Interviewer: The target is a KANL3/Tex30 alpha/beta hydrolase-like domain-containing protein from Actinomycetota, possibly just one domain of it, and the binder is a 64-residue miniprotein.

Target sequence: MREFAKQLQCETEQLVIGGRSMGGRMCTMAASDEIDPLKVLGVACIGYPLHPPKKPDQLRTAHFGNLHNPLLFISGARDEFGTPEELALAWKLLPNQPTVHMIEKGRHELRDADVQVALLVTQWLQNL

Starting binder: SRERARRIRKALEVVMRFPDPDPSFIIAGGKVYLVPLDPKTDPRLAYLVRNNLGLEIVYLEDLN

What does the site look like?

Designer: It is a glycine-rich strand and the loop after it, flanked by helices. The binder pairs its first strand with that strand, lays its first helix against the target's C-terminal helix, and also reaches the N-terminal helix. All structures and outcomes here are computed predictions, not measurements.

Interviewer: Take Y33M with L63Y. Binder Tyr33, in the second strand, rests on target Phe4 and Leu8, and Leu63, near the binder's end, touches Phe4. Does the pair favour binding or disfavour it?

Designer: Neither, the predictions suggest, so the start remains the working design. Met33 covers the same two residues, while Tyr63 finds no lasting contact. An aromatic ring seems dispensable at 33.

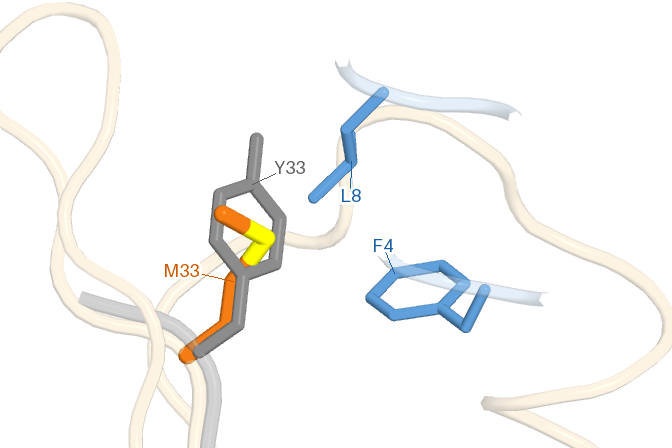
Y33M beside target Phe4 and Leu8, with the old side chain gray, the new one orange and target residues blue. Dashes in these pictures mark polar contacts in a single prediction; only those that persist from model to model count as bonds in the text.

Interviewer: Binder Met16, in the first helix, lies against target Arg20, Ile46, Asp114 and Val117. Ile27, in the first strand, hydrogen-bonds to the backbone of target Val16 and touches Leu125. Do M16F and I27R undermine what the working design does well?

Designer: Yes, severely: no reliable complex is predicted. A rigid ring may fit poorly at 16, or a charge may be unwelcome among hydrophobic neighbours at 27.

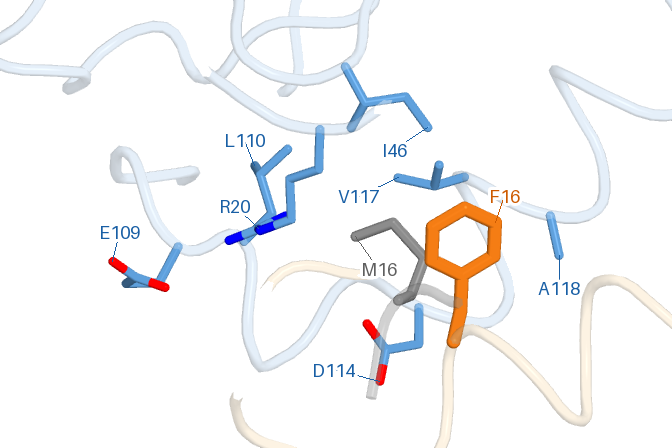
M16F with target residues including Arg20, Ile46, Asp114 and Val117.

Interviewer: I27V shortens that same isoleucine, and comes with L37N, at a loop leucine touching target Met22. A gain or a loss?

Designer: A predicted gain, and this becomes the working design. Val27 keeps the backbone bond and the Leu125 contact but stops pressing on Val16, while Asn37 lies against target Met26. Valine suits a strand and asparagine an exposed loop, though neither can be credited alone.

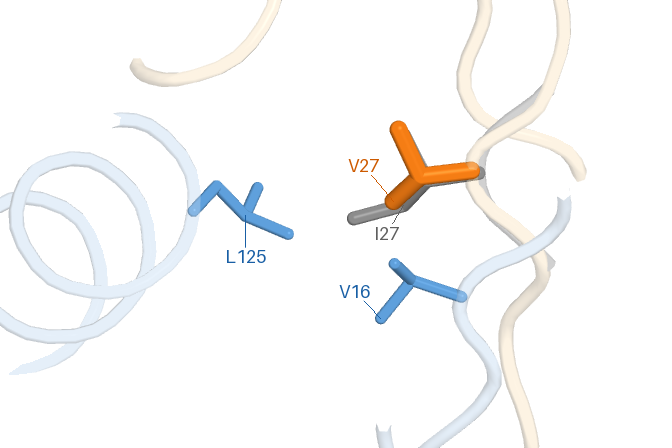
I27V with target Val16 and Leu125.

Interviewer: Binder Gly29, in a loop, grazes target Thr12, and Val49, in the third strand, has no regular target contact. Do G29A and V49I weaken binding?

Designer: No, predicted binding looks unaffected, and the working design stays. Ala29 brushes target Gln14, and Ile49 remains off the interface. Elsewhere, binder Val15 gains a backbone hydrogen bond to target Arg20, while Leu63 leaves target Phe4.

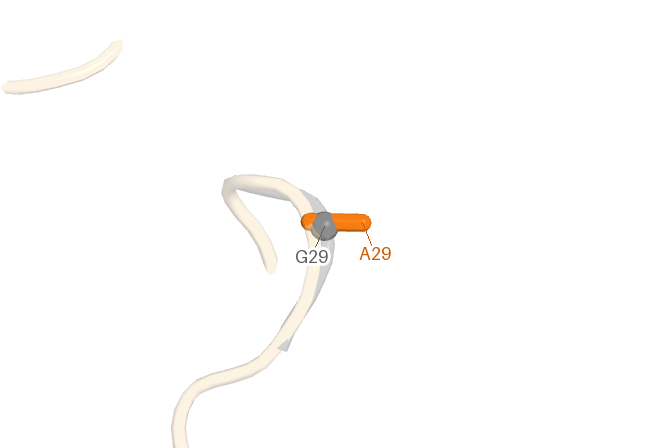
G29A, with no target residue near enough to draw.

Interviewer: Binder Arg9, in the first helix, lies across target Ala118, Leu119 and Thr122. Leu63 now touches target Phe4, Gln7 and Leu8. Does R9L with L63M outperform the working design?

Designer: No, it is predicted to underperform. Leu9 keeps the same partners, but Met63 misses Gln7, and binder Glu13 loses target Val115. Arginine's long stem and charged tip may suit this partly exposed spot better, though either substitution could be responsible.

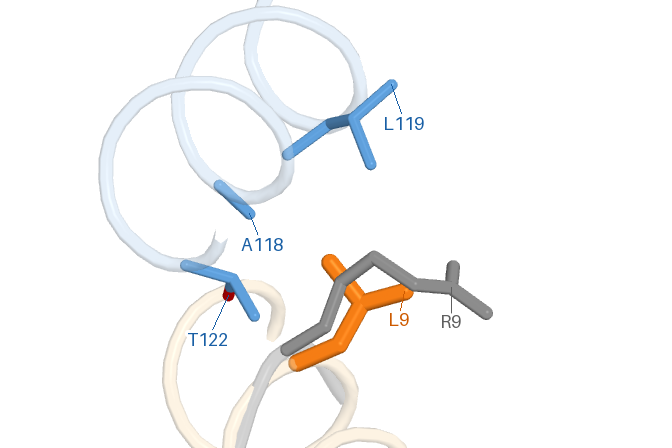
R9L with target Ala118, Leu119 and Thr122.

Interviewer: Binder Asp22 hydrogen-bonds with the target's Ser21, Met22 and Gly23 from the loop before the first strand. In that strand, Phe25 pairs with target Gly18 and covers Gly18 and Gly19. Up, down or flat after D22R and F25T?

Designer: Far down, with no trustworthy complex predicted. Arginine cannot accept hydrogen bonds as aspartate does, and threonine covers much less surface than phenylalanine. Both may matter.

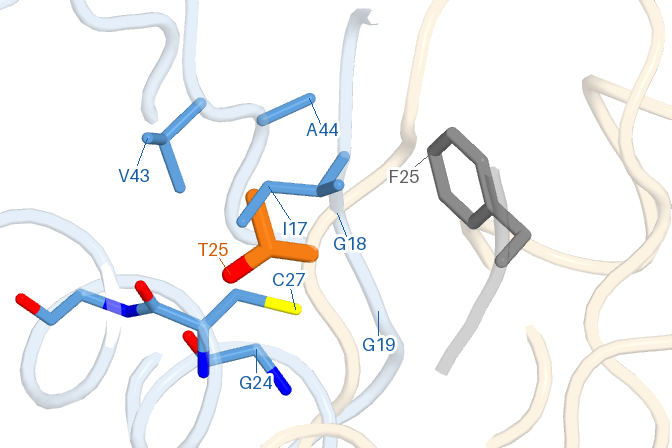
F25T laid onto the earlier design's pose, with target residues including Ile17, Gly18, Gly19 and Ala44.

Interviewer: Does M16W alone, at the methionine lying against target Arg20, Ile46, Asp114 and Val117, favour binding or disfavour it?

Designer: The predictions disfavour it. Trp16 keeps the backbone bond to Arg20 and the other three partners, but no longer nestles against Arg20. Binder Pro23 also loses its packing there, while Asp22 forms a salt bridge with that arginine. The bulky ring probably disturbs an arrangement that flexible methionine accommodates.

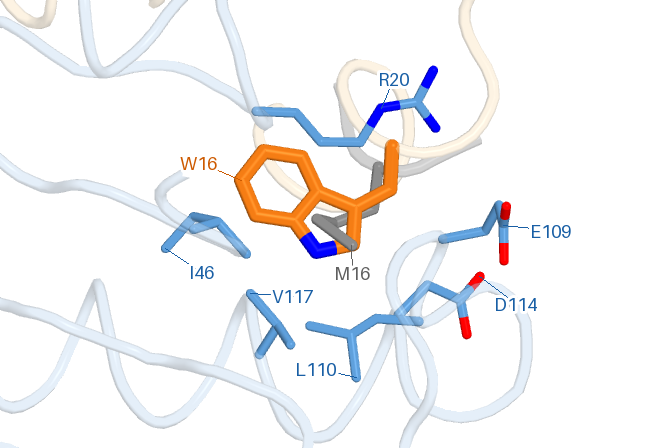
M16W with target residues including Arg20, Ile46, Asp114 and Val117.

Interviewer: Binder Glu13, in the first helix, touches target Val115 and Ala118. Leu60, in the tail, touches target Glu3, Phe4 and Gln7. Do E13K and L60K undermine the working design?

Designer: No, the variant keeps pace in the predictions, without replacing it. Lys13 retains only Val115, and Lys60 has no persistent partner. Binder Met16 picks up target Leu110, and Val15 bonds to target Arg20. Either those additions compensate, or the lost contacts matter little.

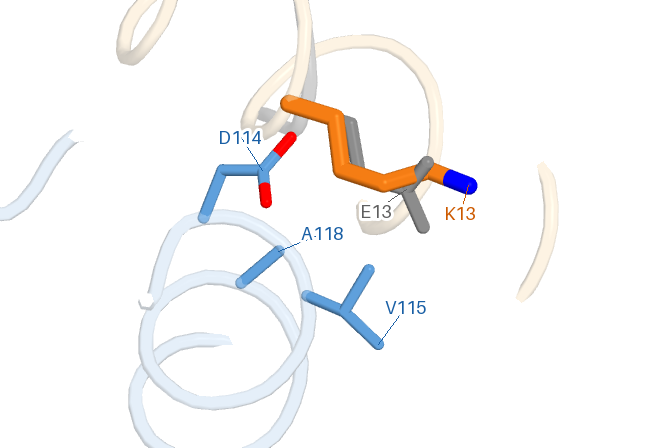
E13K with target Asp114, Val115 and Ala118.

Interviewer: D22A, on its own, changes the aspartate bonded to the target's Ser21-to-Gly23 stretch. Gain or loss?

Designer: Seemingly a loss in modelled binding. Ala22 merely leans on target Arg20; those hydrogen bonds vanish, as does binder Pro23's hold on Arg20. Binder Asp20 forms a salt bridge with the arginine but sits near the like charge of target Glu109. Asp22 apparently anchors the whole loop.

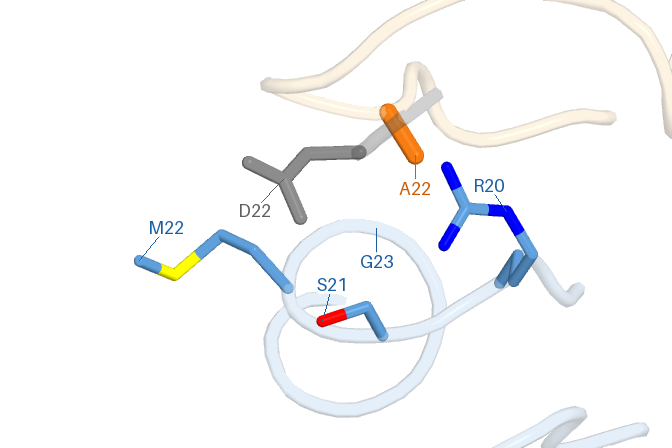
D22A with target Arg20, Ser21, Met22 and Gly23.

Interviewer: Binder Leu12, in the first helix, sits on target Ala118 and Val121. Ser24, in the first strand, hydrogen-bonds to the backbone of target Gly23. Do L12W and S24T weaken binding?

Designer: Yes, greatly, judging by the predictions, which settle on no convincing complex. Tryptophan may overfill the space between the helices, or threonine's extra methyl may crowd the target's backbone.

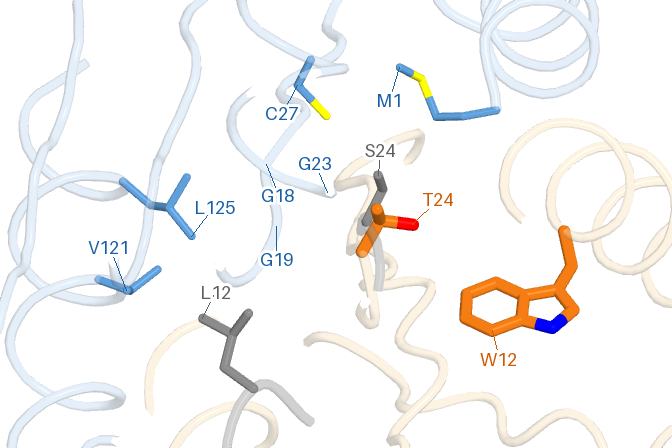
S24T and L12W with target residues including Gly23, Cys27, Val121 and Leu125.

Interviewer: F25L changes the ring over target Gly18 and Gly19, and N37T the asparagine against target Met26. Does this variant outperform the working design?

Designer: No, it is predicted to fall far short. Leu25 keeps the backbone pairing and both glycine contacts, while Thr37 only skims Met26. Binder Pro23 and Val27 lose their packing on target Arg20 and Leu125, respectively. Leucine may fill the space over the glycines less well than a flat ring, but its effect isn't isolated.

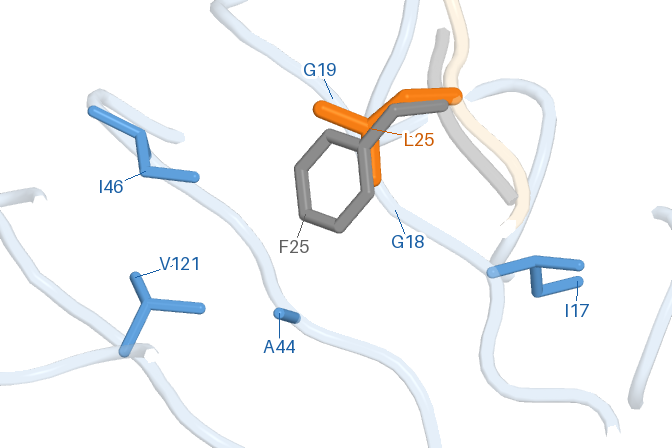
F25L with target residues including Gly18, Gly19, Ala44 and Ile46.

Interviewer: M16A and V27A trim the methionine reaching target Arg20 and Ile46 and the valine touching target Leu125. Up, down or flat?

Designer: Sharply down in the predictions. Both backbone bonds survive, and Ala16 still meets target Asp114 and Val117, but the packing on Arg20, Ile46 and Leu125 disappears. Backbone bonds apparently cannot make up for the missing hydrophobic bulk.

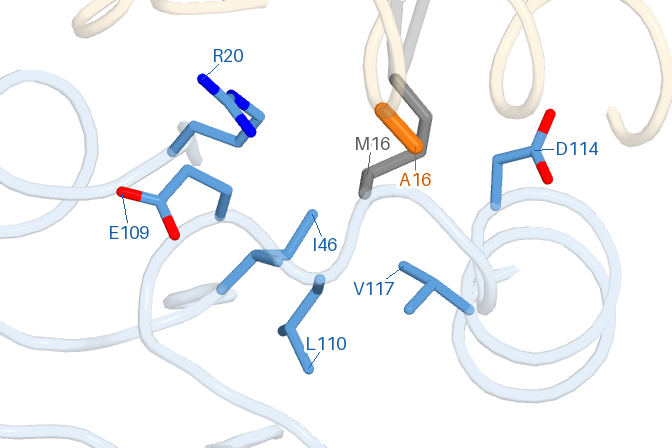
M16A with target residues including Arg20, Ile46, Asp114 and Val117.

Interviewer: Consider D22S, at the aspartate bonded to target Ser21, Met22 and Gly23, with L63K, at the leucine on target Phe4, Gln7 and Leu8. Is binding favoured or disfavoured?

Designer: Disfavoured, as modelled. Lys63 has no stable contact, and Ser22 behaves like alanine: it leans on target Arg20, the hydrogen bonds go, and binder Pro23 lets go of Arg20. A hydroxyl seems no substitute for the carboxylate, although Lys63 may contribute to the loss.

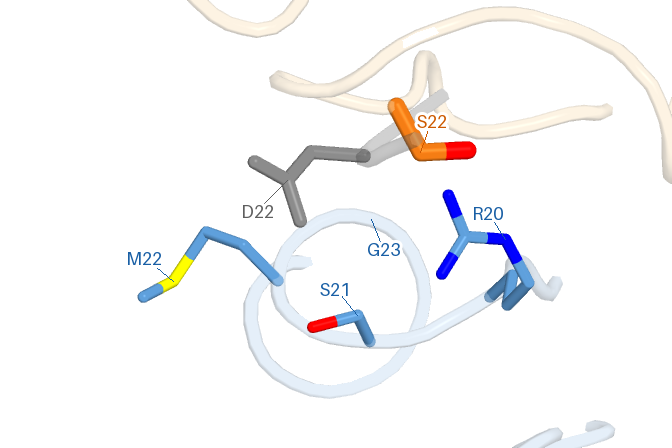
D22S with target Arg20, Ser21, Met22 and Gly23.

Interviewer: Does F25Q alone, at the phenylalanine covering target Gly18 and Gly19, undermine the working design?

Designer: Yes, drastically; the predictions yield no dependable complex. Glycines have no side chains, so they leave a hollow that a broad hydrophobic ring can fill. Polar glutamine is probably costly to bury there, and the threonine and leucine variants are consistent with a need for that ring.

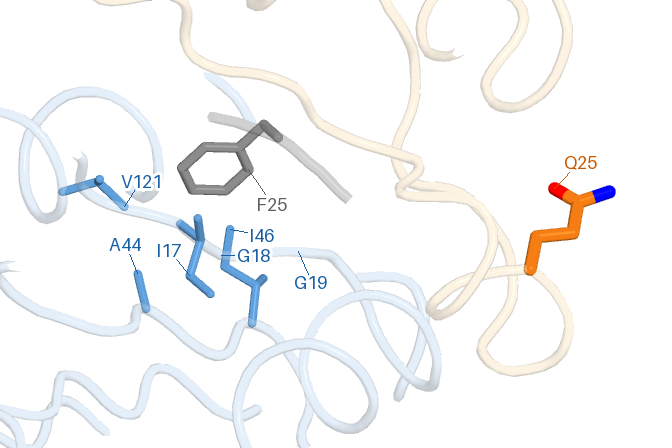
F25Q laid onto the earlier design's pose, with target residues including Gly18, Gly19, Ala44 and Ile46.

Interviewer: S24Q lengthens the serine bonded to target Gly23's backbone. Is that a gain or a loss?

Designer: A predicted loss. Gln24 keeps the hydrogen bond and adds packing on target Met1, Gly23 and Cys27, so lost contacts don't explain it. The space may simply suit a very small side chain.

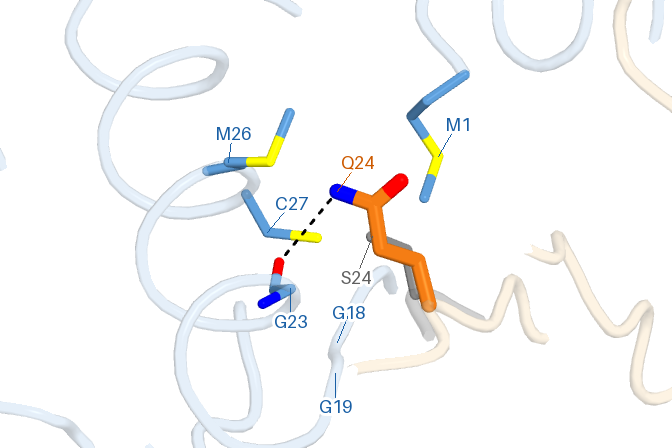
S24Q with target residues including Met1, Gly23, Met26 and Cys27.

Interviewer: R9H changes the arginine across target Ala118, Leu119 and Thr122. V15E changes a first-helix valine that just brushes target Arg20. Do they weaken binding?

Designer: Yes, heavily by prediction, and no credible complex emerges. Histidine lacks arginine's reach, and glutamate may put a charge where the binder needs hydrophobic packing. Their shares can't be separated.

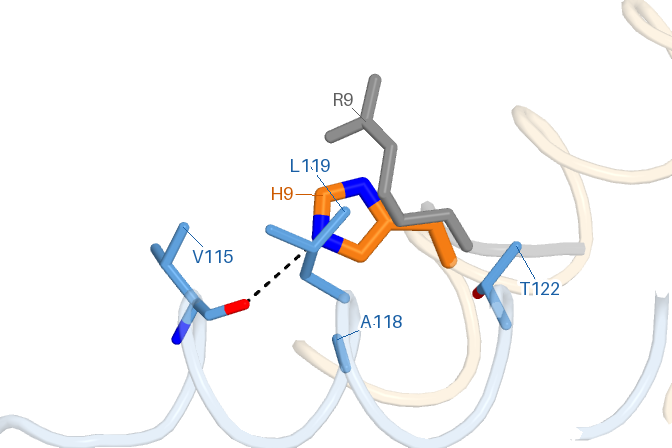
R9H with target Val115, Ala118, Leu119 and Thr122.

Interviewer: Binder Asn51 sits in a loop with no consistent target contact. Does N51P outperform the working design?

Designer: Yes, it is predicted to, and it becomes the working design. Pro51 is also off the interface, and binder Val27 even loses target Leu125, so contacts don't explain the gain. Proline may stiffen the loop in a helpful shape.

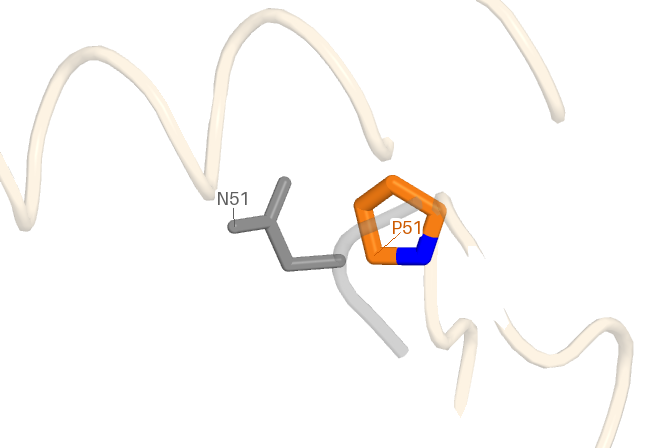
N51P, with no target residue near enough to draw.

Interviewer: Now G29A and V49I on this background, where Gly29 grazes target Gln14 and Val49 is still away from the target. Up, down or flat?

Designer: Up in the predictions, and both are kept. Ala29 lightly touches target Thr12 and Gln14, while Ile49 stays clear. Binder Val15 and Asp20 gain backbone hydrogen bonds to target Arg20, and Asp22 regains one with target Gly23. The pair made no clear difference before Pro51, so its benefit may depend on the surrounding fold.

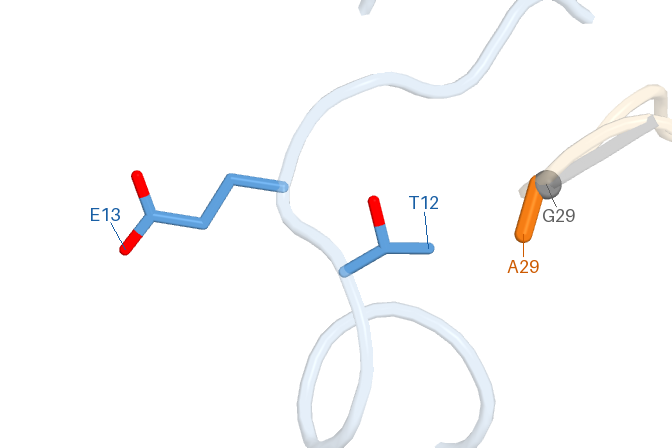
G29A with target Thr12 and Glu13.

Interviewer: Which design is best overall?

Designer: That one, carrying I27V, G29A, L37N, V49I and N51P. It is predicted to bind far better than the start, with a confidently modelled interface.

Final binder: SRERARRIRKALEVVMRFPDPDPSFIVAAGKVYLVPNDPKTDPRLAYLIRPNLGLEIVYLEDLN

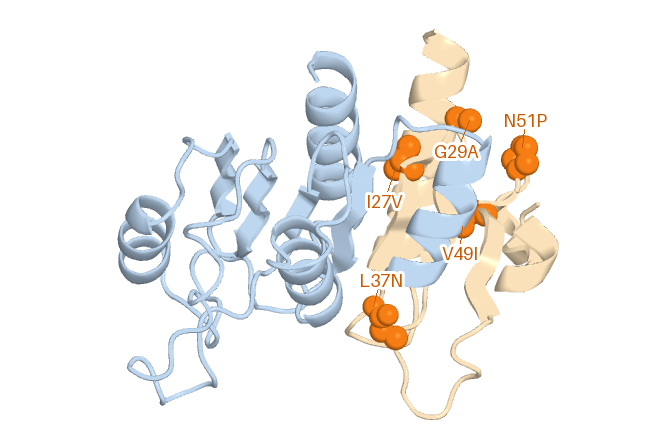
The final complex, with the target pale blue, the binder pale orange and side chains that differ from the start as orange spheres.

Interviewer: So what does this target want from a binder?

Designer: The predictions favour a strand paired with target Val16 and Gly18, carrying a broad hydrophobic ring, Phe25, over the glycines. Before it, they favour Asp22's carboxylate to hold the target's loop and a small Ser24 against target Gly23. On the binder's helix, flexible Met16 suits the pocket between target Arg20, Ile46 and Val117.

Paired substitutions give weaker support for keeping Arg9, Leu12 and Val15, a modest branched side chain at 27, and Asn37. Positions 13, 33 and 60 look more forgiving, and changes away from the interface, such as Pro51, can help. The predictions argue against a polar or smaller residue at 25, rings or alanine at 16, added bulk at 24, and removing the acid at 22.